# Editing a minibinder against a Rhodobacterales cyclic nucleotide-binding protein

The target was a cyclic nucleotide-binding protein from Rhodobacterales.

Target sequence: MSLDDAVGALRACTVFRRIDDGRLKLIALTGETLSYREGETLFARGDAGDAAYLVLSGAAEVRMDPAAAPVARLERGELFGEIAALCDRPRIAFVIAAAPLVVLRLDRGVLRRLLAEFGDLALEVIRLMADRLETANLKLAARDARDAAHTDS

Starting binder sequence: PSNEELLEMRKDLKKQLNKTLKKIKKYKDKAKELEDEGDPDNIADIKYYKKMKQENVDLFKKLYRKYYKVHMKLVDAGVIEEDDF

Structure prediction before any mutation:
Amino acid sequence: MSLDDAVGALRACTVFRRIDDGRLKLIALTGETLSYREGETLFARGDAGDAAYLVLSGAAEVRMDPAAAPVARLERGELFGEIAALCDRPRIAFVIAAAPLVVLRLDRGVLRRLLAEFGDLALEVIRLMADRLETANLKLAARDARDAAHTDS
Amino acid sequence: PSNEELLEMRKDLKKQLNKTLKKIKKYKDKAKELEDEGDPDNIADIKYYKKMKQENVDLFKKLYRKYYKVHMKLVDAGVIEEDDF
């Protein structure tokens, strides 16, 4: 994985896209690159959340239980685990490699320093959470409409 | 300083920044190699390489603040485009 490839993935992430290239290069170099085979667990529900991860290549799935259907898929440029790392909370789900997977691991210290240096980073995290909430509400509304249609039959 | 002087300063700072990035990678990799060996006699060397990595991280931040100021003066003057790093 080249430095340019890692910076590209950081730039694709809505949280990091406004950070200047020099600092993105530093983040990519000081973060830890980890590789996983398909089916490997990155972390389990209940684990300590001391880092966030950015998908550099491949894909991961979010599952509430290893045997359950995935509730989300994570691909290149997607950040995950940031809330648990920043809020000192246990992981709330399993994250499992869905393909050969490469991630950049950003520990809590790195994340906190970035938030302190870039006021706009905190705003981007808030925007990400707002977008996720809006998406969840739209999915819930669509499910309620389908359920209402079936009930009326 | 003139636009030509700023261009030369920017070029020199970019060279120093790239050299510093190489040092950060070097010391990070050396510390990782010793950690993977798992030999307790390496603890002092691991600590030394982590310190050297951090010193170069701090140097990079300092140099980049200077670089960015020079870069933006040139962008504001219309000499270069904003995303030229």

All structures here were predicted, and every statement about binding was computed from their interfaces, not measured.

## Helix 1 around binder positions 21 and 25

The first variant was L21I+K28L, both in the binder's helix 1. The starting design, which served as the first baseline, could not be placed reliably on the target, so neither old residue had known partners. Following these edits, the binder was predicted to bind less tightly. Its placement was also uncertain, leaving no contacts to explain the drop.

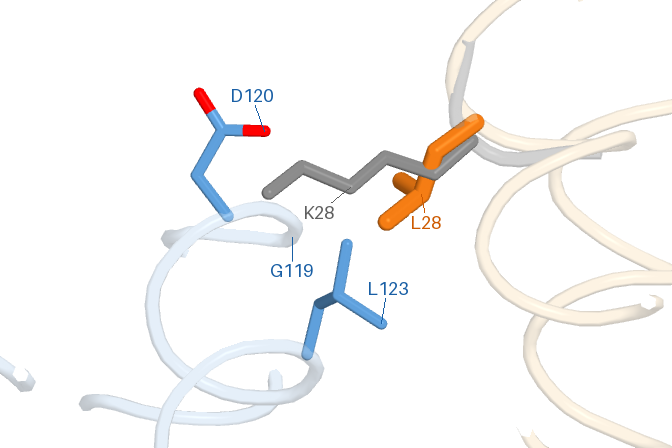
K28L near target G119, D120 and L123, with the old binder laid onto the new pose; in close-ups the old side chain is gray, the new one orange and target residues blue. Each close-up shows one of several predicted models, with close polar atoms joined by dashes; the text follows the consensus of the predictions, so the two can differ.

L21D+F60Y put an acid in helix 1 and added a hydroxyl to a ring in helix 2, again at positions without known partners. Relative to the baseline, this lowered predicted affinity. No dependable pose emerged. Aspartate favors helices much less than leucine does, which may have contributed.

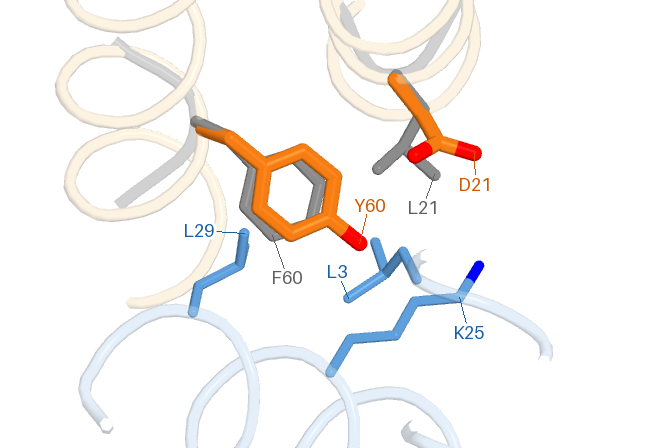
L21D and F60Y near target L3, K25 and L29, with the old binder laid onto the new pose.

K25Y+R65W exchanged a positive residue on each helix for a large aromatic one. This variant was predicted to bind more weakly than the baseline. Aromatic rings can bury a lot of surface when they find a matching patch, but the model settled on no such fit.

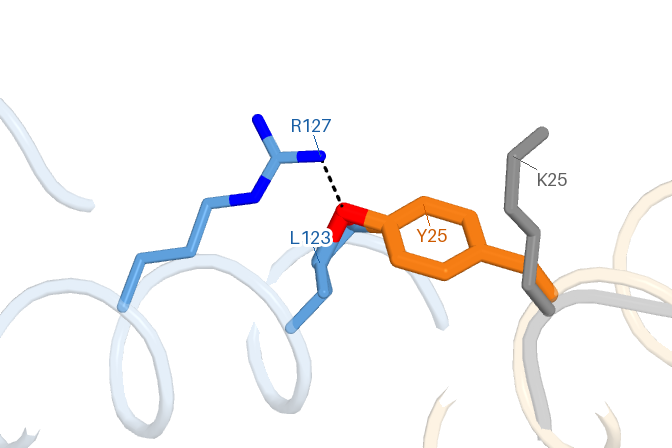
K25Y near target L123 and R127, with the old binder laid onto the new pose.

## Helix 2 and the C-terminal loop

V57M+F85L lengthened a hydrophobic side chain in helix 2 and removed the ring from the binder's last residue, which sat in a loop. The pair weakened predicted binding. Both positions stayed nonpolar, and without a trustworthy pose the cause was unclear.

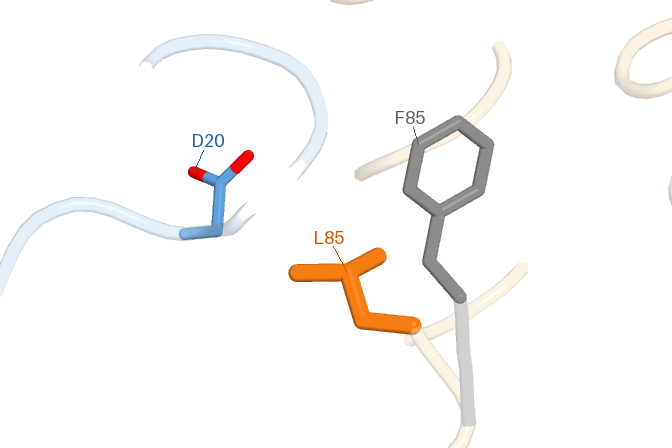
F85L near target D20, with the old binder laid onto the new pose.

K25V+F85H removed a charge from helix 1 and made the terminal ring smaller and more polar. Built into the baseline, these edits loosened modelled binding. The docking remained unresolved. Valine's branched side chain is less suited to a helix than lysine, though neither edit was tested alone.

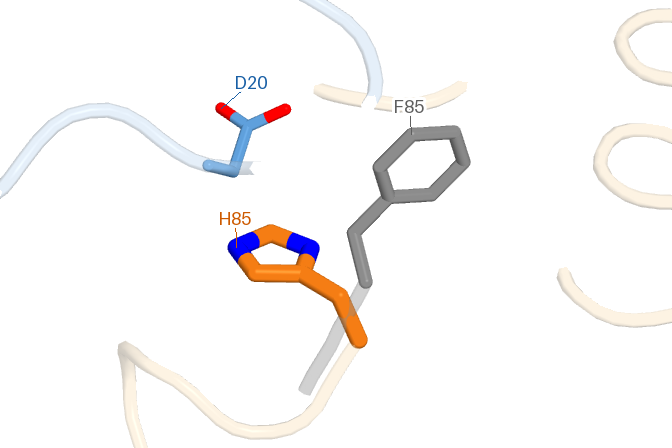
F85H near target D20, with the old binder laid onto the new pose.

F60L+F85Q replaced both of the binder's phenylalanines, one with an aliphatic residue and one with an amide. The result was expected to bind less tightly than the baseline. There was no reliable structure to show whether either ring had been touching the target.

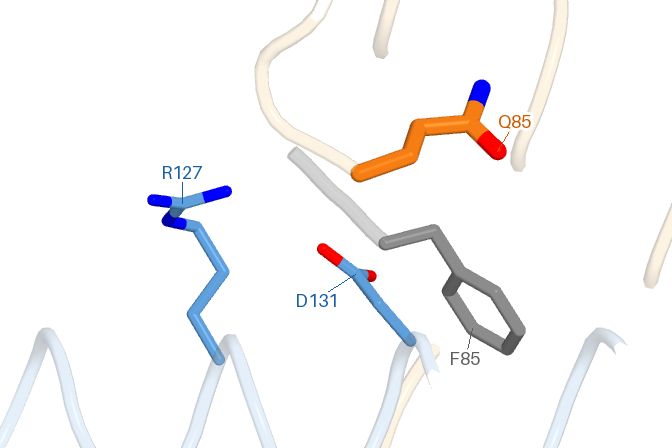
F85Q near target R127 and D131, with the old binder laid onto the new pose.

L21E+Y64F introduced a negative charge in helix 1 and took the hydroxyl off a helix 2 tyrosine. Computed affinity fell below the baseline. Losing either a nonpolar surface or a hydrogen-bonding group could have mattered, but the pose was too doubtful to tell.

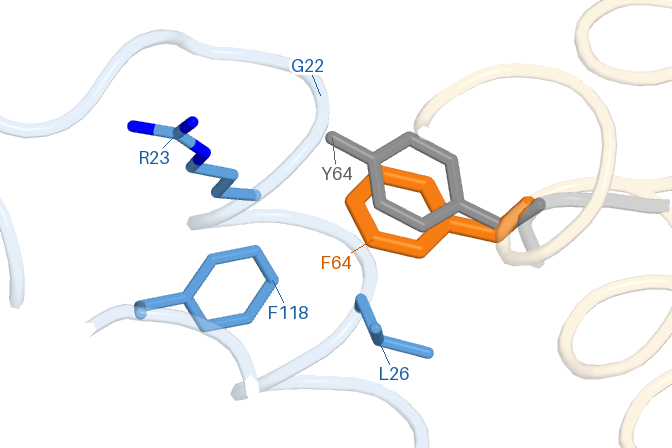
Y64F near target G22, R23, L26 and F118, with the old binder laid onto the new pose.

F60V+F85V shrank both phenylalanines to valine. This binder was predicted to bind more weakly than the baseline. It too lacked a settled position, so having less surface to bury was only a possible reason.

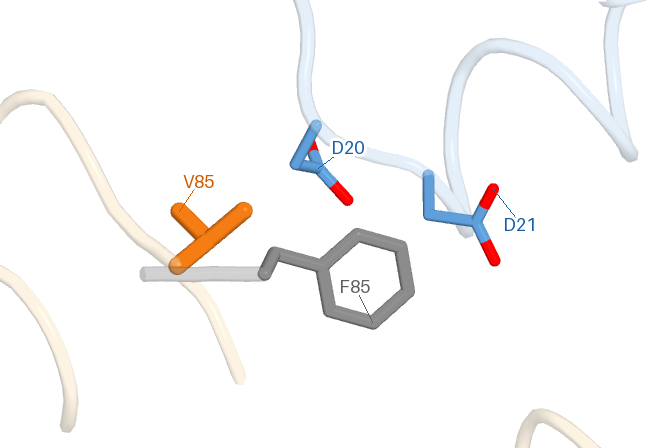
F85V near target D20 and D21, with the old binder laid onto the new pose.

## Along the two helices

L21R+I24L added a positive charge and reshaped a hydrophobic side chain one turn along helix 1. These edits weakened predicted binding, with no credible contacts to inspect. Charges of both signs at binder position 21 had now accompanied losses, but so had isoleucine, and always alongside another edit.

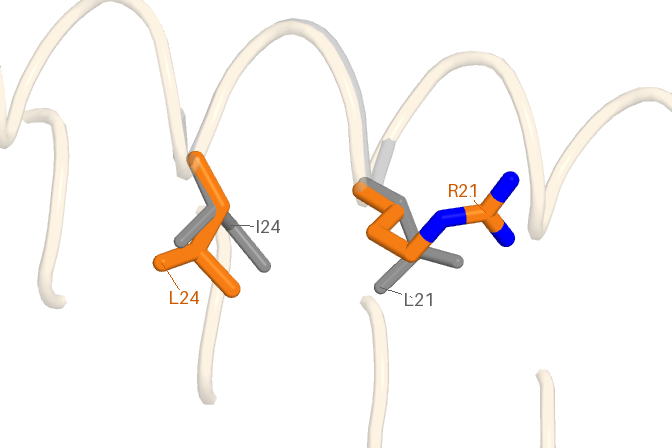
L21R and I24L, with the old binder laid onto the new pose and no target residue close enough to draw.

V57A+F60H trimmed one helix 2 side chain and made its neighbor a turn away more polar. In the baseline, this pair loosened modelled binding. It reduced the nonpolar surface on that side of the helix, a plausible cost that the uncertain pose could not confirm.

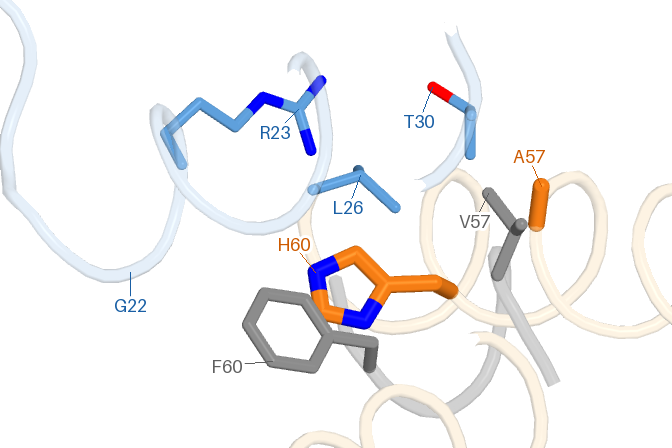
V57A and F60H near target G22, R23, L26 and T30.

K30A+F85H paired the terminal histidine with an alanine in helix 1. Following these edits, the binder was predicted to bind about as tightly as the baseline. It still had no clear placement and was not carried forward.

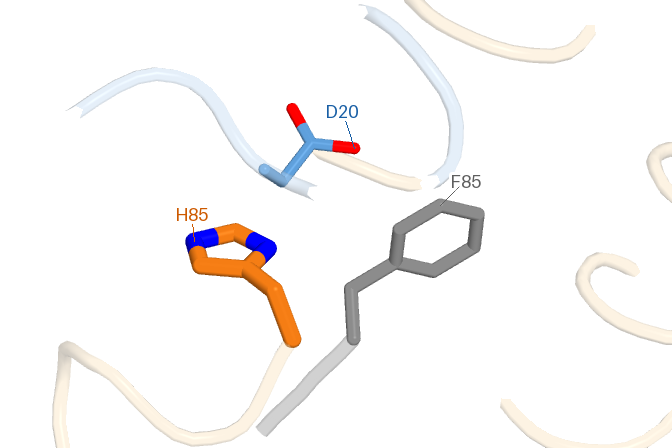
F85H near target D20, with the old binder laid onto the new pose.

F60W+F85D enlarged the helix 2 ring and made the last residue acidic. Predicted affinity stayed near the baseline, and the pose stayed ambiguous. Tryptophan was the only replacement at binder position 60 not accompanied by a loss, perhaps a sign that bulk suited it. The starting design remained the baseline.

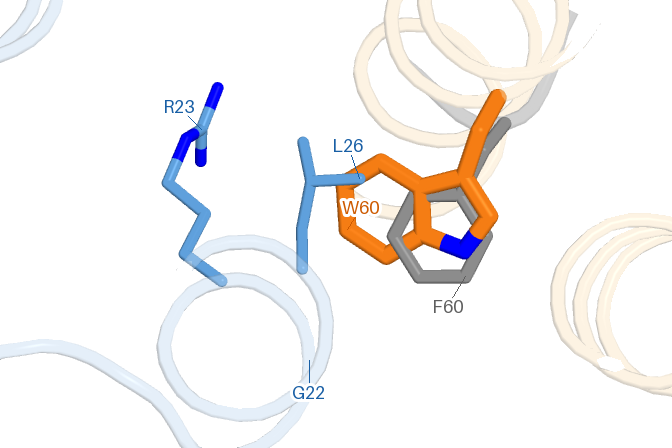
F60W near target G22, R23 and L26.

E35A+K61F removed an acid from helix 1 and replaced a helix 2 lysine with an aromatic ring. Neither old residue had an assignable contact. This variant was predicted to bind far more strongly and became the baseline.

The binder now had a well-defined pose. Its F61 nestled against target L26, R113, L114, E117 and F118, while its A35 made no consistent contact. Two leucines and a phenylalanine offer a hydrophobic patch, and the carbon stems of arginine and glutamate can form a rim around it. That would suit a ring much better than a charged lysine. F61 was therefore the likelier source of the gain, although an indirect contribution from E35A could not be excluded.

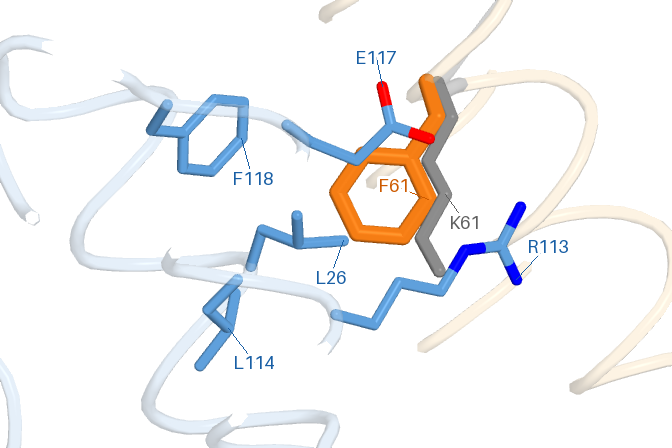
K61F among target L26, R113, L114, E117 and F118, with the old binder laid onto the new pose.

## The face against target L26 and L29

Next came L21K+K53P. In the baseline, binder L21 rested on target G22, K25 and L26, and binder K53 hydrogen-bonded to the backbone of target L29. The pair greatly weakened predicted binding, and the defined pose was lost. Lysine would bring a charge to a nonpolar contact beside the target's own K25. Proline could not supply the old hydrogen bond and would tend to distort helix 2. Either could have been responsible.

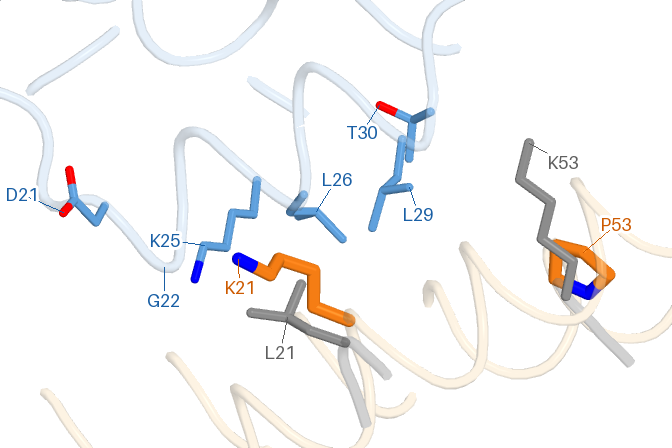
L21K and K53P near target G22, K25, L26 and L29, with the variant laid onto the earlier design's pose.

F61N+R65N changed the ring sitting on the hydrophobic patch and a binder arginine that formed a salt bridge with target E117. Engineered into the baseline, these edits loosened modelled binding by a large margin. Binder N61 only grazed target R23, L26 and E117, and binder N65 hydrogen-bonded to target R23 in place of the salt bridge.

Other contacts shifted too. Binder L21 moved from target G22 toward L29, binder F60 picked up target G22, and binder Y64 reached target D20. Binder K28 lost its packing against target L29, and binder K53 lost its hydrogen bond there. Short, neutral amides probably could neither cover the patch nor replace the charge pair, letting the whole interface slip.

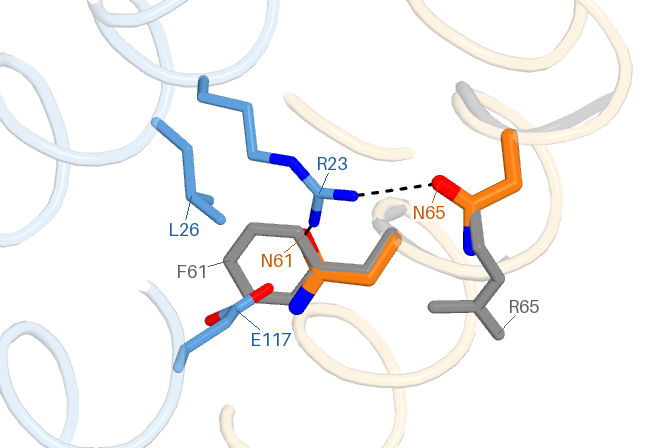
F61N and R65N near target R23, L26 and E117, with the old binder laid onto the new pose.

L21K+Q54E again replaced the leucine lying on target G22, K25 and L26, this time along with a helix 2 glutamine that just brushed target R113. The binder was predicted to bind far less tightly than the baseline. It adopted a different pose, with its K21 hydrogen-bonded to the backbone of target L29 and its E54 close to the like-charged target D107. That repulsion may have hurt. Still, L21K had now appeared in two large losses, one without a proline, which suggested that the leucine helped hold the pose.

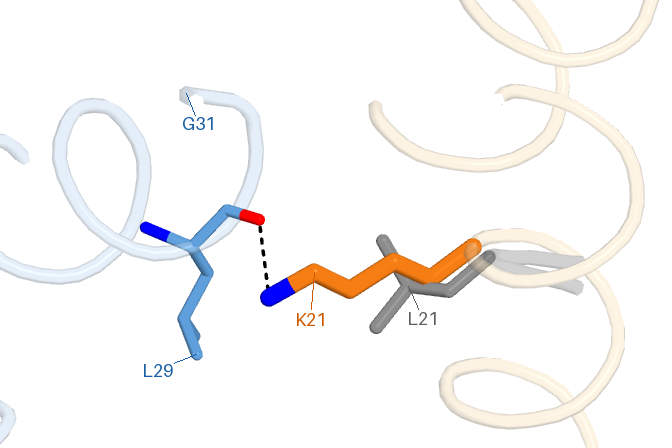
L21K near target L29 and G31, with the old binder laid onto the new pose.

## The edge of the interface and beyond

Y68D+F85H changed a helix 2 tyrosine with no stable target contact and the terminal phenylalanine, which lay against target D20. The pair raised predicted affinity and became the baseline, keeping E35A+K61F. Binder D68 likewise made no lasting contact, and binder H85 still lay against target D20.

A polar ring may suit an aspartate neighbor better than phenylalanine does, but the contacts did not explain the gain. F85H had also appeared in a loss and a tie before the binder had a defined pose, so it could not be credited alone.

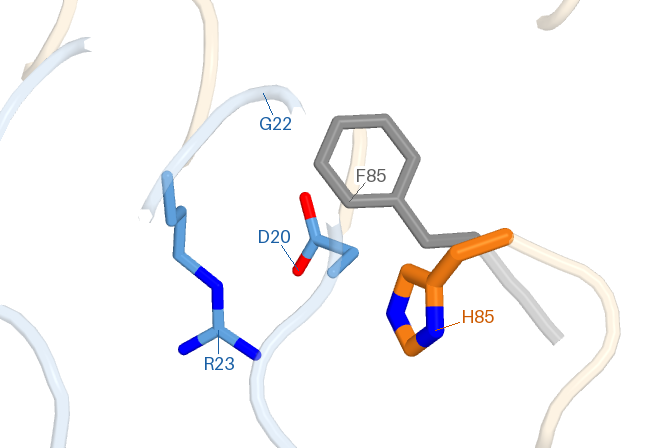
F85H near target D20, G22 and R23.

E8A+D41G removed an acid from each helix, neither in steady contact with the target. This variant was predicted to bind about as strongly as the baseline and was not kept. The new residues also stayed clear of the target, which probably explained the tie.

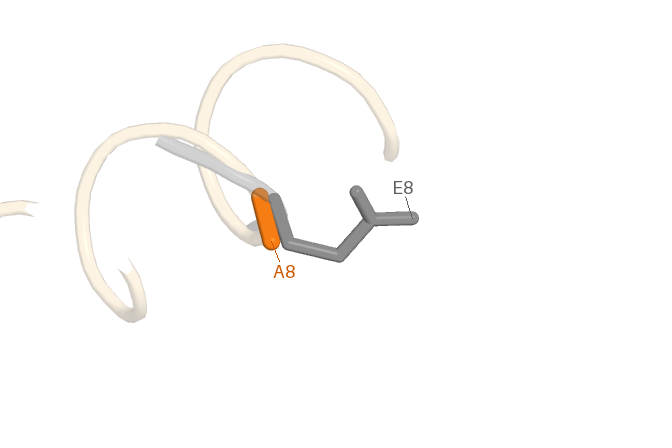
E8A, with no target residue close enough to draw.

## What this target wants from a binder

The best design carried E35A+K61F+Y68D+F85H. It had a confidently modelled interface and was predicted to bind far more strongly than the start.

Final binder sequence: PSNEELLEMRKDLKKQLNKTLKKIKKYKDKAKELADEGDPDNIADIKYYKKMKQENVDLFFKLYRKYDKVHMKLVDAGVIEEDDH

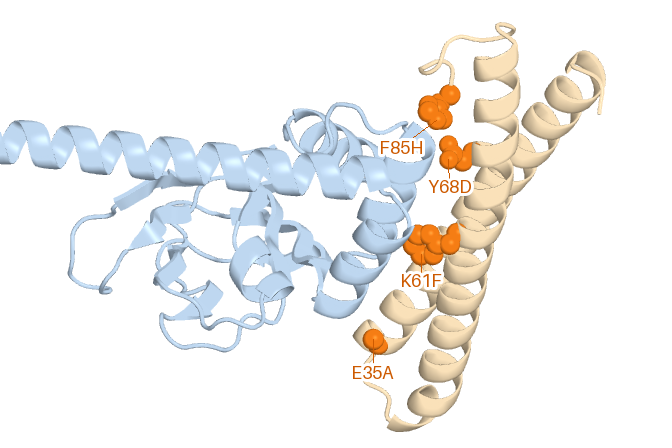
The whole final complex, with the target pale blue, the binder pale orange and side chains that differ from the start as orange spheres.

The predictions favored a hydrophobic ring at binder position 61, covering target L26, L114 and F118 between R113 and E117. Complementary charges flanked it, with binder D58 pairing with target R113 and binder R65 with target E117. Nonpolar and aromatic neighbors extended the contact: binder V57 met target L26 and T30, and binder F60 met target R23 and L26. Binder Y64 lay against target R23 and F118 and hydrogen-bonded to that arginine.

On helix 1, the models favored leucine at position 21, against target G22, K25 and L26. Binder I24, K25 and K28 gathered around target L29, with the binder's K25 also reaching target L3. Long hydrogen-bond donors suited the target backbone nearby, where binder K28 bonded to A28, L29 and G31, and binder K53 to L29. At the edge, binder H85 sat beside target D20.

The predictions argued against a charge at binder position 21, proline at 53, short polar residues at 61 and 65, and possibly an acid at 54. Every variant combined two edits, so these preferences remain inferences. The best-supported approach was to cover the hydrophobic patch around target L26 and match the charges on its rim.